# Side-chain recognition between a minibinder and a gamma carbonic anhydrase family protein

The target was a gamma carbonic anhydrase family protein from Rhodococcus.

Target sequence: MAVYALGDRVPDIHPDAWVHPDAVVIGNVTLGAHASVWPTAVLRGDYGSITVGEYTNIQDGTIIHTTAIQSTIIGARCVVGHNAHIESATIGDGCLVGSGSLVLNGATLGAGSQVAAGALVPPRFELPERRMAMGVPAKVREGFELPEGSFEENAKMYAANADYYRTALRRID

Starting binder sequence: QPLTAAEEKIAIQNRLRIQQMLELLDDAVALAENDDELEKLFELKRRFVDLAKAGGADEEYRRALDAATREAQEFIESLARR

This is the structural model for those sequences.
Amino acid sequence: MAVYALGDRVPDIHPDAWVHPDAVVIGNVTLGAHASVWPTAVLRGDYGSITVGEYTNIQDGTIIHTTAIQSTIIGARCVVGHNAHIESATIGDGCLVGSGSLVLNGATLGAGSQVAAGALVPPRFELPERRMAMGVPAKVREGFELPEGSFEENAKMYAANADYYRTALRRID
Amino acid sequence: QPLTAAEEKIAIQNRLRIQQMLELLDDAVALAENDDELEKLFELKRRFVDLAKAGGADEEYRRALDAATREAQEFIESLARR
């Protein structure tokens, strides 16, 4: 498992959280209960902190970083898709960050919101609760509101899969 | 009644299929050009959510999962073709 302290910055990983052996976690990172970090994801808390709420999954290849000015906060029950980049953003509970998207410094995603796959969320962008951001640069999709709990089952399934991986995954080389 | 080992393996496989379809449907949001298409994607997604909540390992469940999968794949392909 590639979990590193950086000087006095020591990751705080809940015992019910799961980190894949090929993921990298460095420094001031907090993972809540049933959070999961999937292969090749990197969470690097070398300046500010990174907080990942309970039942949130950080999928394959996603890079999360922070700055000295602003920490990265990701709420509970979020789905963070493959190959995303999140930098010093605040993400509310129950959000989906689409595969291949970028969420830049100071952006805020309201609870239950979605960033579409491939979207580029600009610095300091404000996405209201249960709204969708799409495109490059991302725009809020007007007039469309996501149902409450849109991503709850997906987050639960990822937590169940992490439990399966914890017992079924073994290295054979 | 507890699942047998064979049924448990099938149930895990079915859950993984559903997870894959939810991911594909969420990715397909980027292809939608109007609210009707978004609404259809979320309707299809809800069918997979309902299957996930029910869970199952029998043939009836598999047929329902196969039918939902076909419909979702066909719709996604239709968005990509235009």
């Amino acid at each position: 498992m590639a979990v590193y302290a950086l000087g006095d910055r020591v990751p705080d990983i809940h015992p019910d959280a799961w980190v894949h052996p090929d993921a990298v976690v460095i420094g001031n990172v907090t993972l809540g209960a049933h959070a999961s970090v999937w292969p090749t994801a990197v969470l690097r808390g070398d300046y500010g902190s990174i907080t990942v709420g309970e039942y949130t999954n950080i999928q394959d290849g996603t890079i999360i970083h922070t700055t000295a000015i602003q920490s990265t906060i990701i709420g509970a029950r979020c789905v963070v898709g493959h190959n995303a980049h999140i930098e010093s953003a605040t993400i509310g509970d129950g959000c989906l960050v689409g595969s291949g998207s970028l969420v830049l410094n100071g952006a805020t995603l309201g609870a239950g919101s979605q960033v579409a796959a491939g979207a580029l969320v600009p610095p300091r962008f404000e996405l209201p609760e249960r709204r969708m951001a799409m495109g490059v640069p991302a725009k809020v999709r007007e007039g469309f509101e996501l149902p409450e709990g849109s991503f709850e089952e997906n987050a639960k399934m990822y937590a169940a899969n992490a439990d399966y991986y914890r017992t079924a995954l073994r290295r054979i080389d | 009644q507890p699942l047998t080992a064979a049924e448990e393996k099938i149930a895990i496989q079915n859950r993984l299929r559903i997870q894959q379809m939810l991911e594909l449907l969420d990715d397909a949001v980027a292809l939608a050009e109007n609210d009707d298409e978004l609404e259809k994607l979320f309707e299809l997604k809800r069918r997979f959510v309902d299957l996930a909540k029910a869970g199952g390992a029998d043939e009836e469940y598999r047929r329902a999962l196969d039918a939902a999968t076909r419909e979702a794949q066909e719709f996604i392909e239709s968005l990509a073709r235009r």

All structures and outcomes described here were predicted by computation, and none was measured.

## 1. R15W, L16F and F42K

In the starting binder, the first parent, R15 lay against target M157 and hydrogen-bonded to N161, which L16 grazed. Binder F42 rested on target M132, F144 and L146. Predicted affinity was lower for the mutant. W15 kept the arginine's contacts and F16 reached target Y164, but K42 left the hydrophobic patch, a loss that may have outweighed those gains.

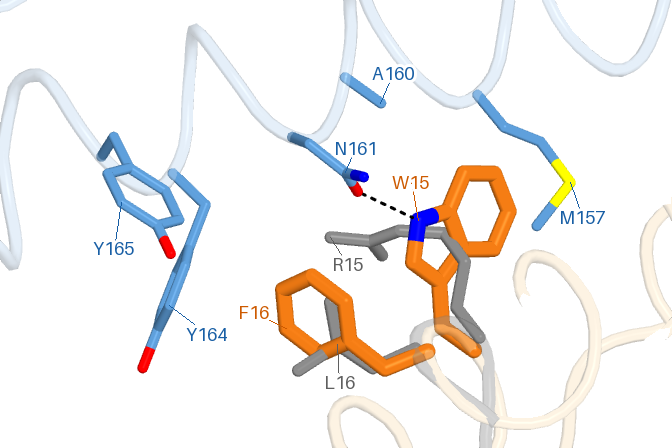
R15W and L16F near target M157, N161 and Y164, with old side chains gray, new ones orange and target residues blue. Throughout, dashed lines are the polar contacts of just the one model drawn; only those that persist from model to model count as bonds in the text.

## 2. D26P, E33K and E39D

Binder D26 lay against target L96, while E33 and E39 only brushed target R141 and F144, respectively. The substitutions lowered predicted affinity. Contacts changed little, and P26 still met L96. Proline may have strained the first helix, or K33 may have been repelled by R141.

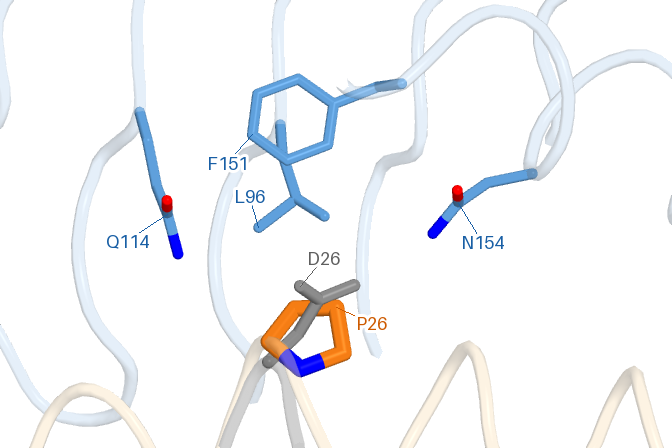
D26P near target L96, Q114, F151 and N154.

## 3. D35A, F42V and K53M

In the parent, D35 formed a salt bridge with target R141, F42 covered the hydrophobic patch, and K53 skimmed target E153. Predicted affinity fell. M53 settled against E153, but A35 could not pair with R141, and V42 leaned only on target P147. Either loss could have been responsible.

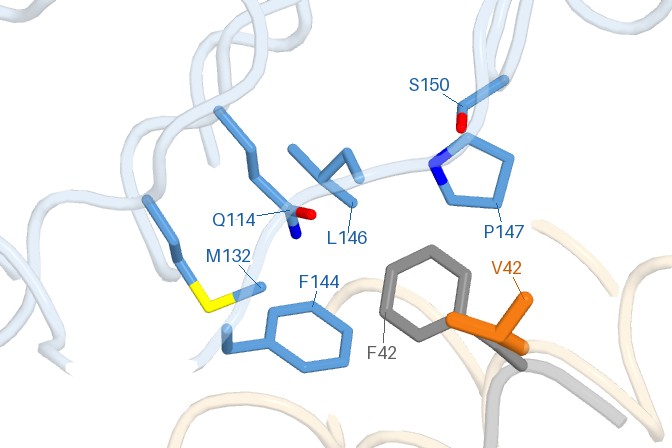
F42V near target M132, F144, L146 and P147.

## 4. L38V, A52V and K53R

Binder L38 nestled among target M132, R141 and F144. A52 touched target E153 and M157, with K53 close to E153. This mutant had lower predicted affinity. Although R53 gained a salt bridge to E153, V38 retained only F144, suggesting that valine was too short for the leucine's site.

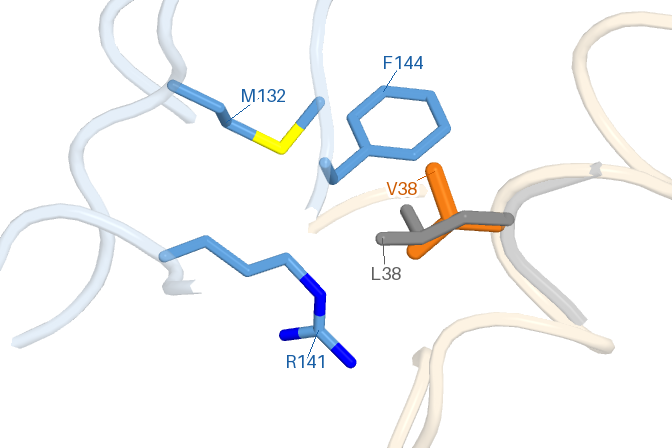
L38V beside target M132, R141 and F144.

## 5. D27N, A32V and K45R

Binder D27 hydrogen-bonded to target S99 and touched A117, A32 grazed target M134 and R141, and K45 bonded to the backbone of target S150. Predicted affinity was essentially unchanged, and the parent was retained. R45 added target F151 and N154, while N27 lost the S99 bond. These effects may have cancelled, or each may have been small.

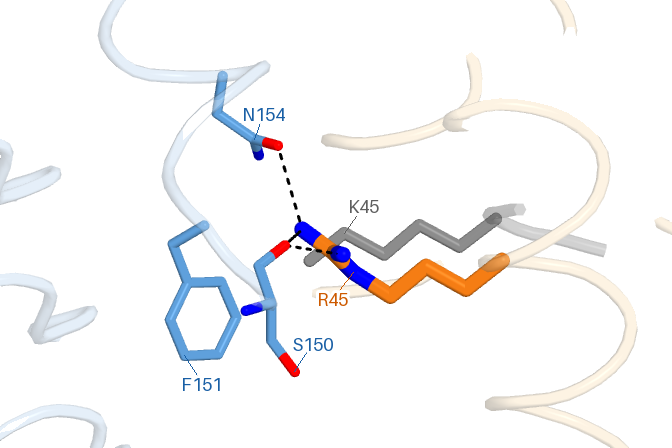
K45R beside target S150, F151 and N154.

## 6. D26E, V29A and L38E

The parent's D26 touched target L96, and both V29 and L38 covered target M132, with L38 also meeting R141 and F144. Predicted affinity was far lower. E38 formed a salt bridge with R141 as binder D35 lost its own, and binder positions 29, 38 and 42 all withdrew from M132. An exchanged ion pair probably could not repay so much lost nonpolar contact.

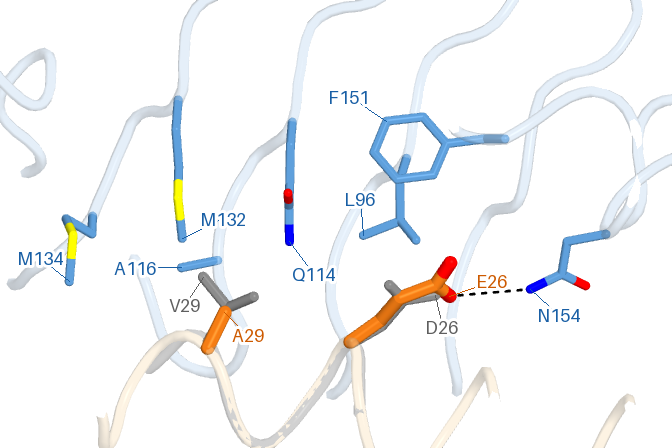
D26E and V29A near target L96, Q114, M132 and F151.

## 7. L22M and A32D

Binder L22 had marginal contact with target N154 and M157, as did A32 with target M134 and R141. The mutant roughly matched the parent in predicted affinity and was set aside. M22 lay along target E153, N154 and M157, and D32 paired with R141. The contacts did not explain the lack of benefit.

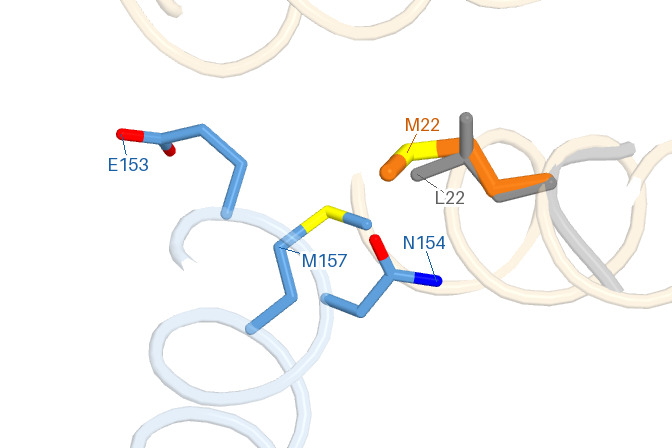
L22M beside target E153, N154 and M157.

## 8. L16F and D27G

Binder L16 brushed target N161, while D27 engaged target S99 and A117. Predicted affinity held about level, so the parent stayed. F16 met target N161, Y164 and Y165, whereas G27 gave up the hydrogen bond. That loss, or glycine's flexibility within a helix, could have masked an aromatic gain.

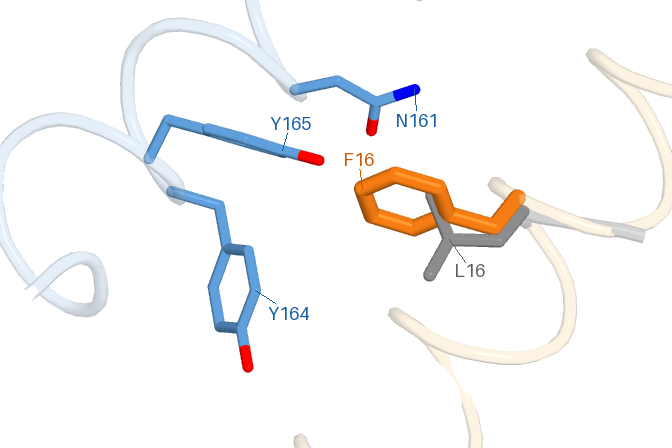
L16F beside target N161, Y164 and Y165.

## 9. R15I and K45W

Binder R15 lay on target M157 and hydrogen-bonded to N161, and K45 bonded to the target backbone at S150. Replacing both lowered predicted affinity sharply. I15 kept M157 and W45 found target F151, but both hydrogen bonds disappeared. Nonpolar contact was apparently a poor replacement for a long, charged donor at one or both positions.

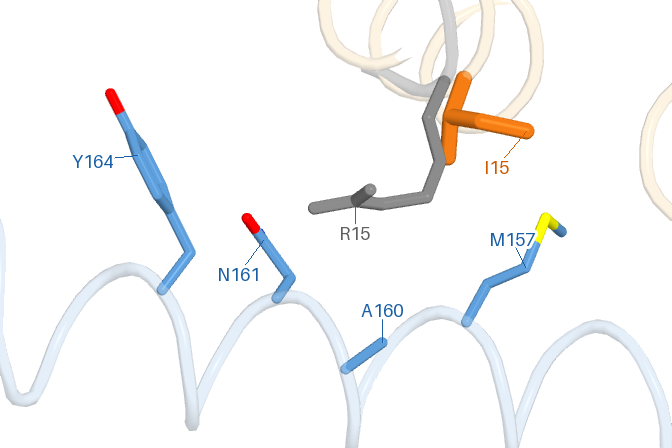
R15I near target M157, A160, N161 and Y164.

## 10. Q19E, V29D and F42Y

Binder Q19 touched target Y158 and bonded to N161, while V29 and F42 shared the patch around target M132. Predicted affinity came out lower. E19 preserved the glutamine's contacts, and D29 and Y42 both bonded to target Q114, but binder E23 lost Y158. Placing a carboxylate against M132 may have cost more in desolvation than the new bonds returned.

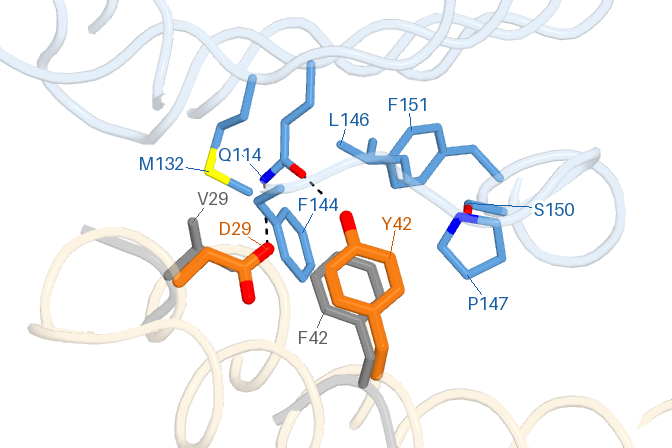
F42Y and V29D near target Q114, M132, F144 and L146.

## 11. Q19G and L38W

In the parent, Q19 engaged target Y158 and N161, and L38 met target M132, R141 and F144. The pair of substitutions reduced predicted affinity. W38 added target M134, but binder F42 lost M132, perhaps through crowding. G19 surrendered the glutamine's contacts and may also have loosened the helix.

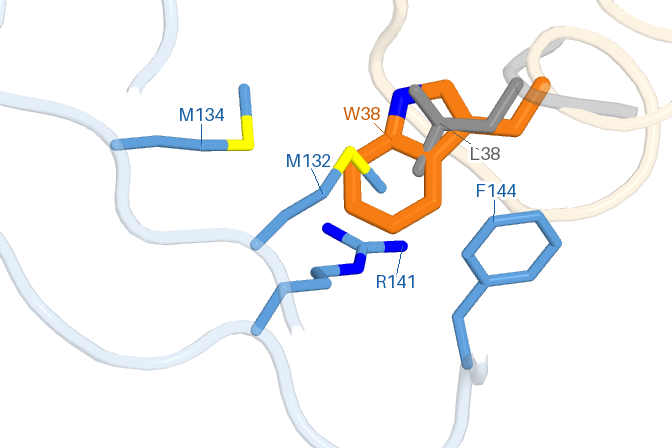
L38W among target M132, M134, R141 and F144.

## 12. L16I and F42I

Binder L16 skimmed target N161, and F42 spanned target M132, F144 and L146. Little changed in predicted affinity, and neither substitution was kept. I16 made no lasting contact, while I42 sat on target F144 and P147. A sizeable aliphatic group therefore seemed able to stand in for the ring.

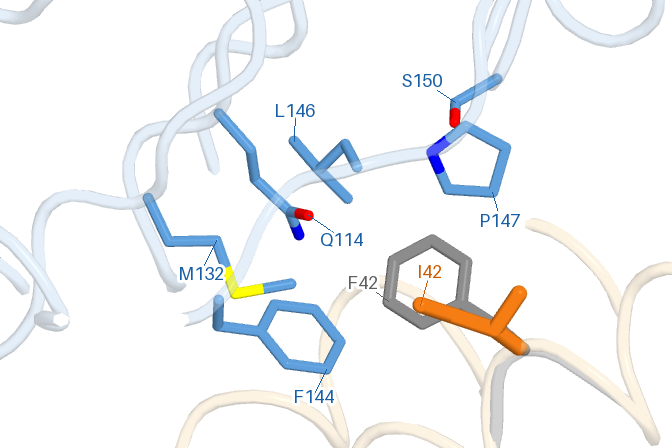
F42I near target M132, F144, L146 and P147.

## 13. L16F and L22F

Both binder leucines only grazed a target helix, L16 at N161 and L22 at N154 and M157. Predicted affinity was higher, and this mutant became the parent. F16 lay against target N161, Y164 and Y165, and F22 against E153, N154 and M157. The broad, rigid rings probably filled space that leucine left open. L16F had brought no net gain in mutants 1 and 8, which hinted at F22, but neither substitution was tested alone.

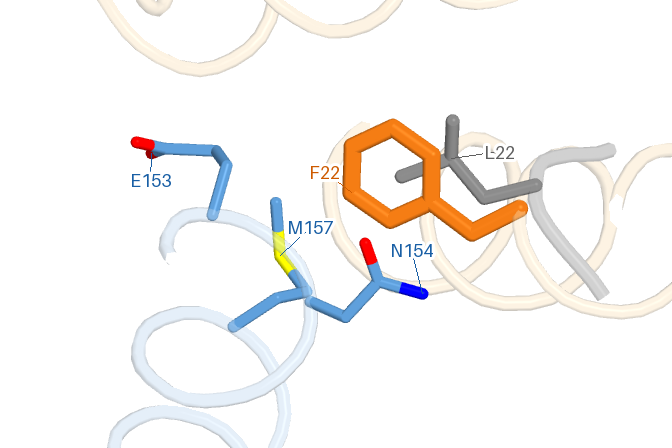
L22F beside target E153, N154 and M157.

## 14. N34S, D35N and R46Q

Binder N34 brushed target R141, D35 paired with that arginine and touched target F144, and R46 had no stable partner on the target. Predicted affinity rose, and all three substitutions passed into the new parent. N35 hydrogen-bonded to R141 and to the backbone of target E142 and G143, while S34 and Q46 added no contacts. An amide both donates and accepts hydrogen bonds, which may have suited this loop, though its contribution was not isolated.

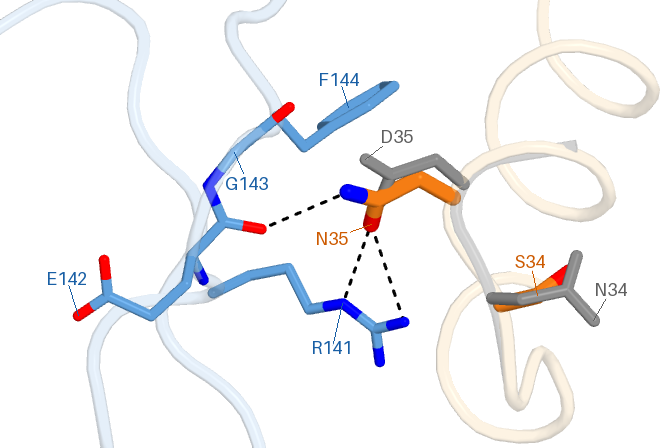
D35N and N34S beside target R141, E142, G143 and F144.

## 15. E23D and N35D

The parent's E23 hydrogen-bonded to target Y158, and N35 to the target loop at R141, E142 and G143. Predicted affinity stayed about the same, leaving the parent in place. D23 kept the Y158 bond, and D35 restored the salt bridge. Unless D23 offset a loss, the amide alone was unlikely to explain the preceding gain.

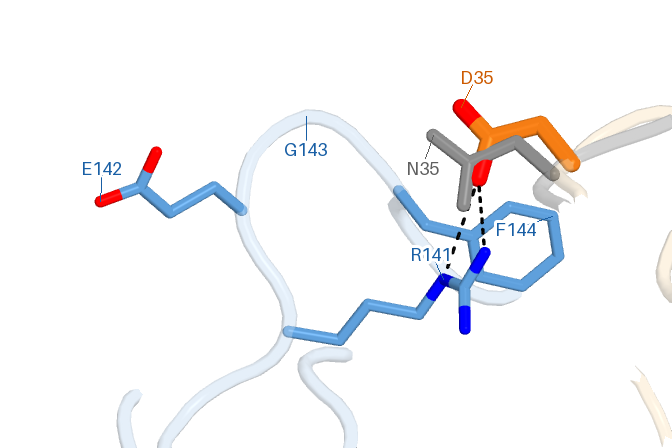
N35D beside target R141, E142, G143 and F144.

## 16. I12N, F16L and E23D

Binder I12 touched target Y164, F16 covered target N161, Y164 and Y165, and E23 bonded to target Y158. No clear shift in predicted affinity followed, and the parent was kept. N12 and D23 held the same partners, but L16 lost both tyrosines. This tolerance again suggested that F22 had mattered more than F16.

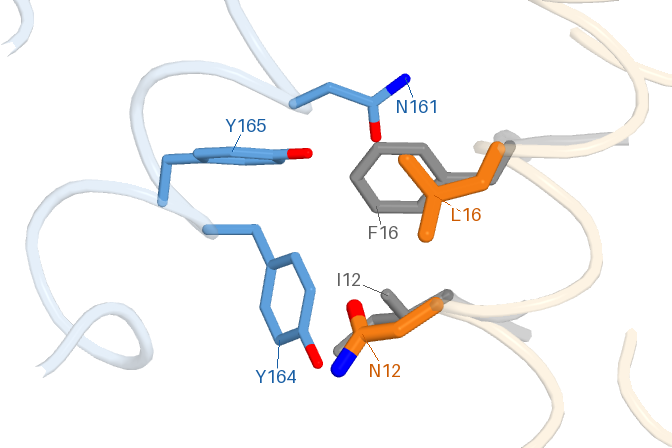
F16L and I12N near target N161, Y164 and Y165.

## 17. F16V, A30Y and L38A

Binder F16 lay on target N161, Y164 and Y165, A30 on target A117, and L38 among target M132, R141 and F144. The mutant fell below the parent in predicted affinity. Y30 gained a bond to the A117 backbone, but V16 disengaged and A38 kept only F144. Lost hydrophobic contact at one or both sites was the likely cause.

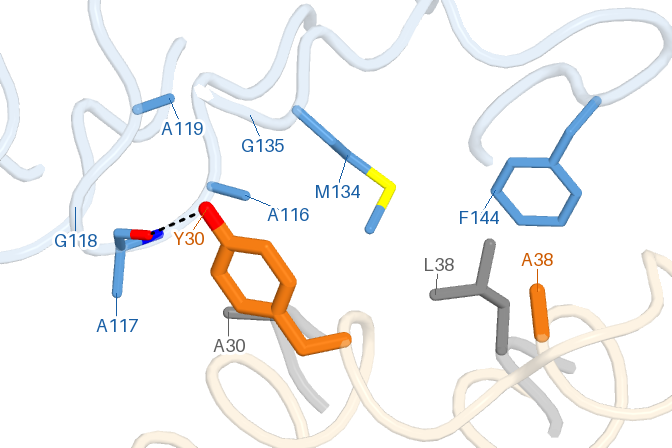
A30Y and L38A near target A117, M134 and F144.

## 18. F16L and L38K

The parent's F16 touched target N161, Y164 and Y165, and L38 met target M132, R141 and F144. Lower predicted affinity resulted. L16 retained only N161, and K38 only F144. Since mutant 16 had tolerated F16L, the likelier cause was lysine, which brought positive charge to a largely nonpolar site beside R141.

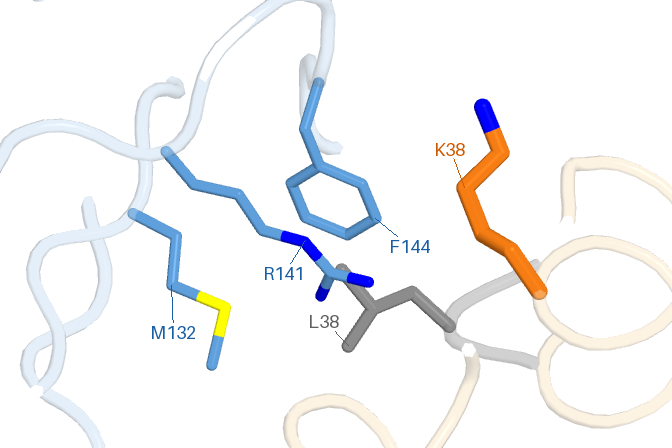
L38K beside target M132, R141 and F144.

## The final design and what the target favored

Mutant 14 was the best design, with far higher predicted affinity than the starting binder. It carried L16F, L22F, N34S, D35N and R46Q.

Final binder sequence: QPLTAAEEKIAIQNRFRIQQMFELLDDAVALAESNDELEKLFELKQRFVDLAKAGGADEEYRRALDAATREAQEFIESLARR

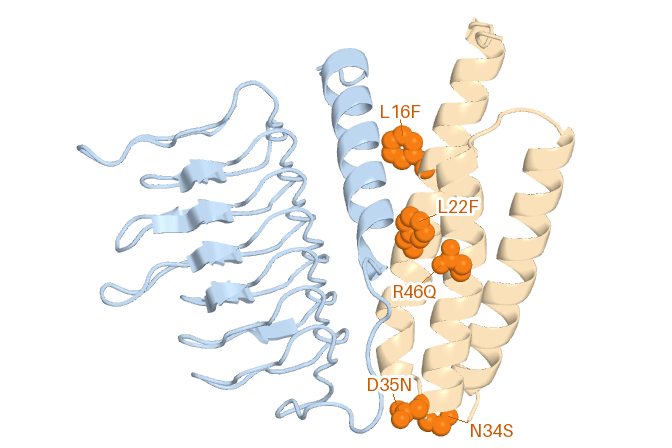
The final complex, with the target pale blue, the binder pale orange and side chains that differ from the start as orange spheres.

The predictions favored nonpolar cover for the patch around target M132 and F144, supplied by binder V29, L38 and F42. Every mutant that replaced L38 had lower predicted affinity, whether the replacement was smaller, larger or charged, although each carried other substitutions. Position 42 accepted isoleucine.

Along the target helix, the predictions favored phenylalanine at binder positions 22 and 16, the latter apparently dispensable. They also favored hydrogen-bonding side chains at binder positions 15 and 19, facing target N161, and at 45, facing target S150. Beside target R141, either asparagine or aspartate served at binder position 35.

Changes to avoid, judging from combined substitutions, were charge at binder positions 29, 38 or 42, proline at 26, glycine at 19, and hydrophobic replacement of both R15 and K45. Extra salt bridges or hydrogen bonds did not reliably raise predicted affinity, especially when they came with a loss of nonpolar contact.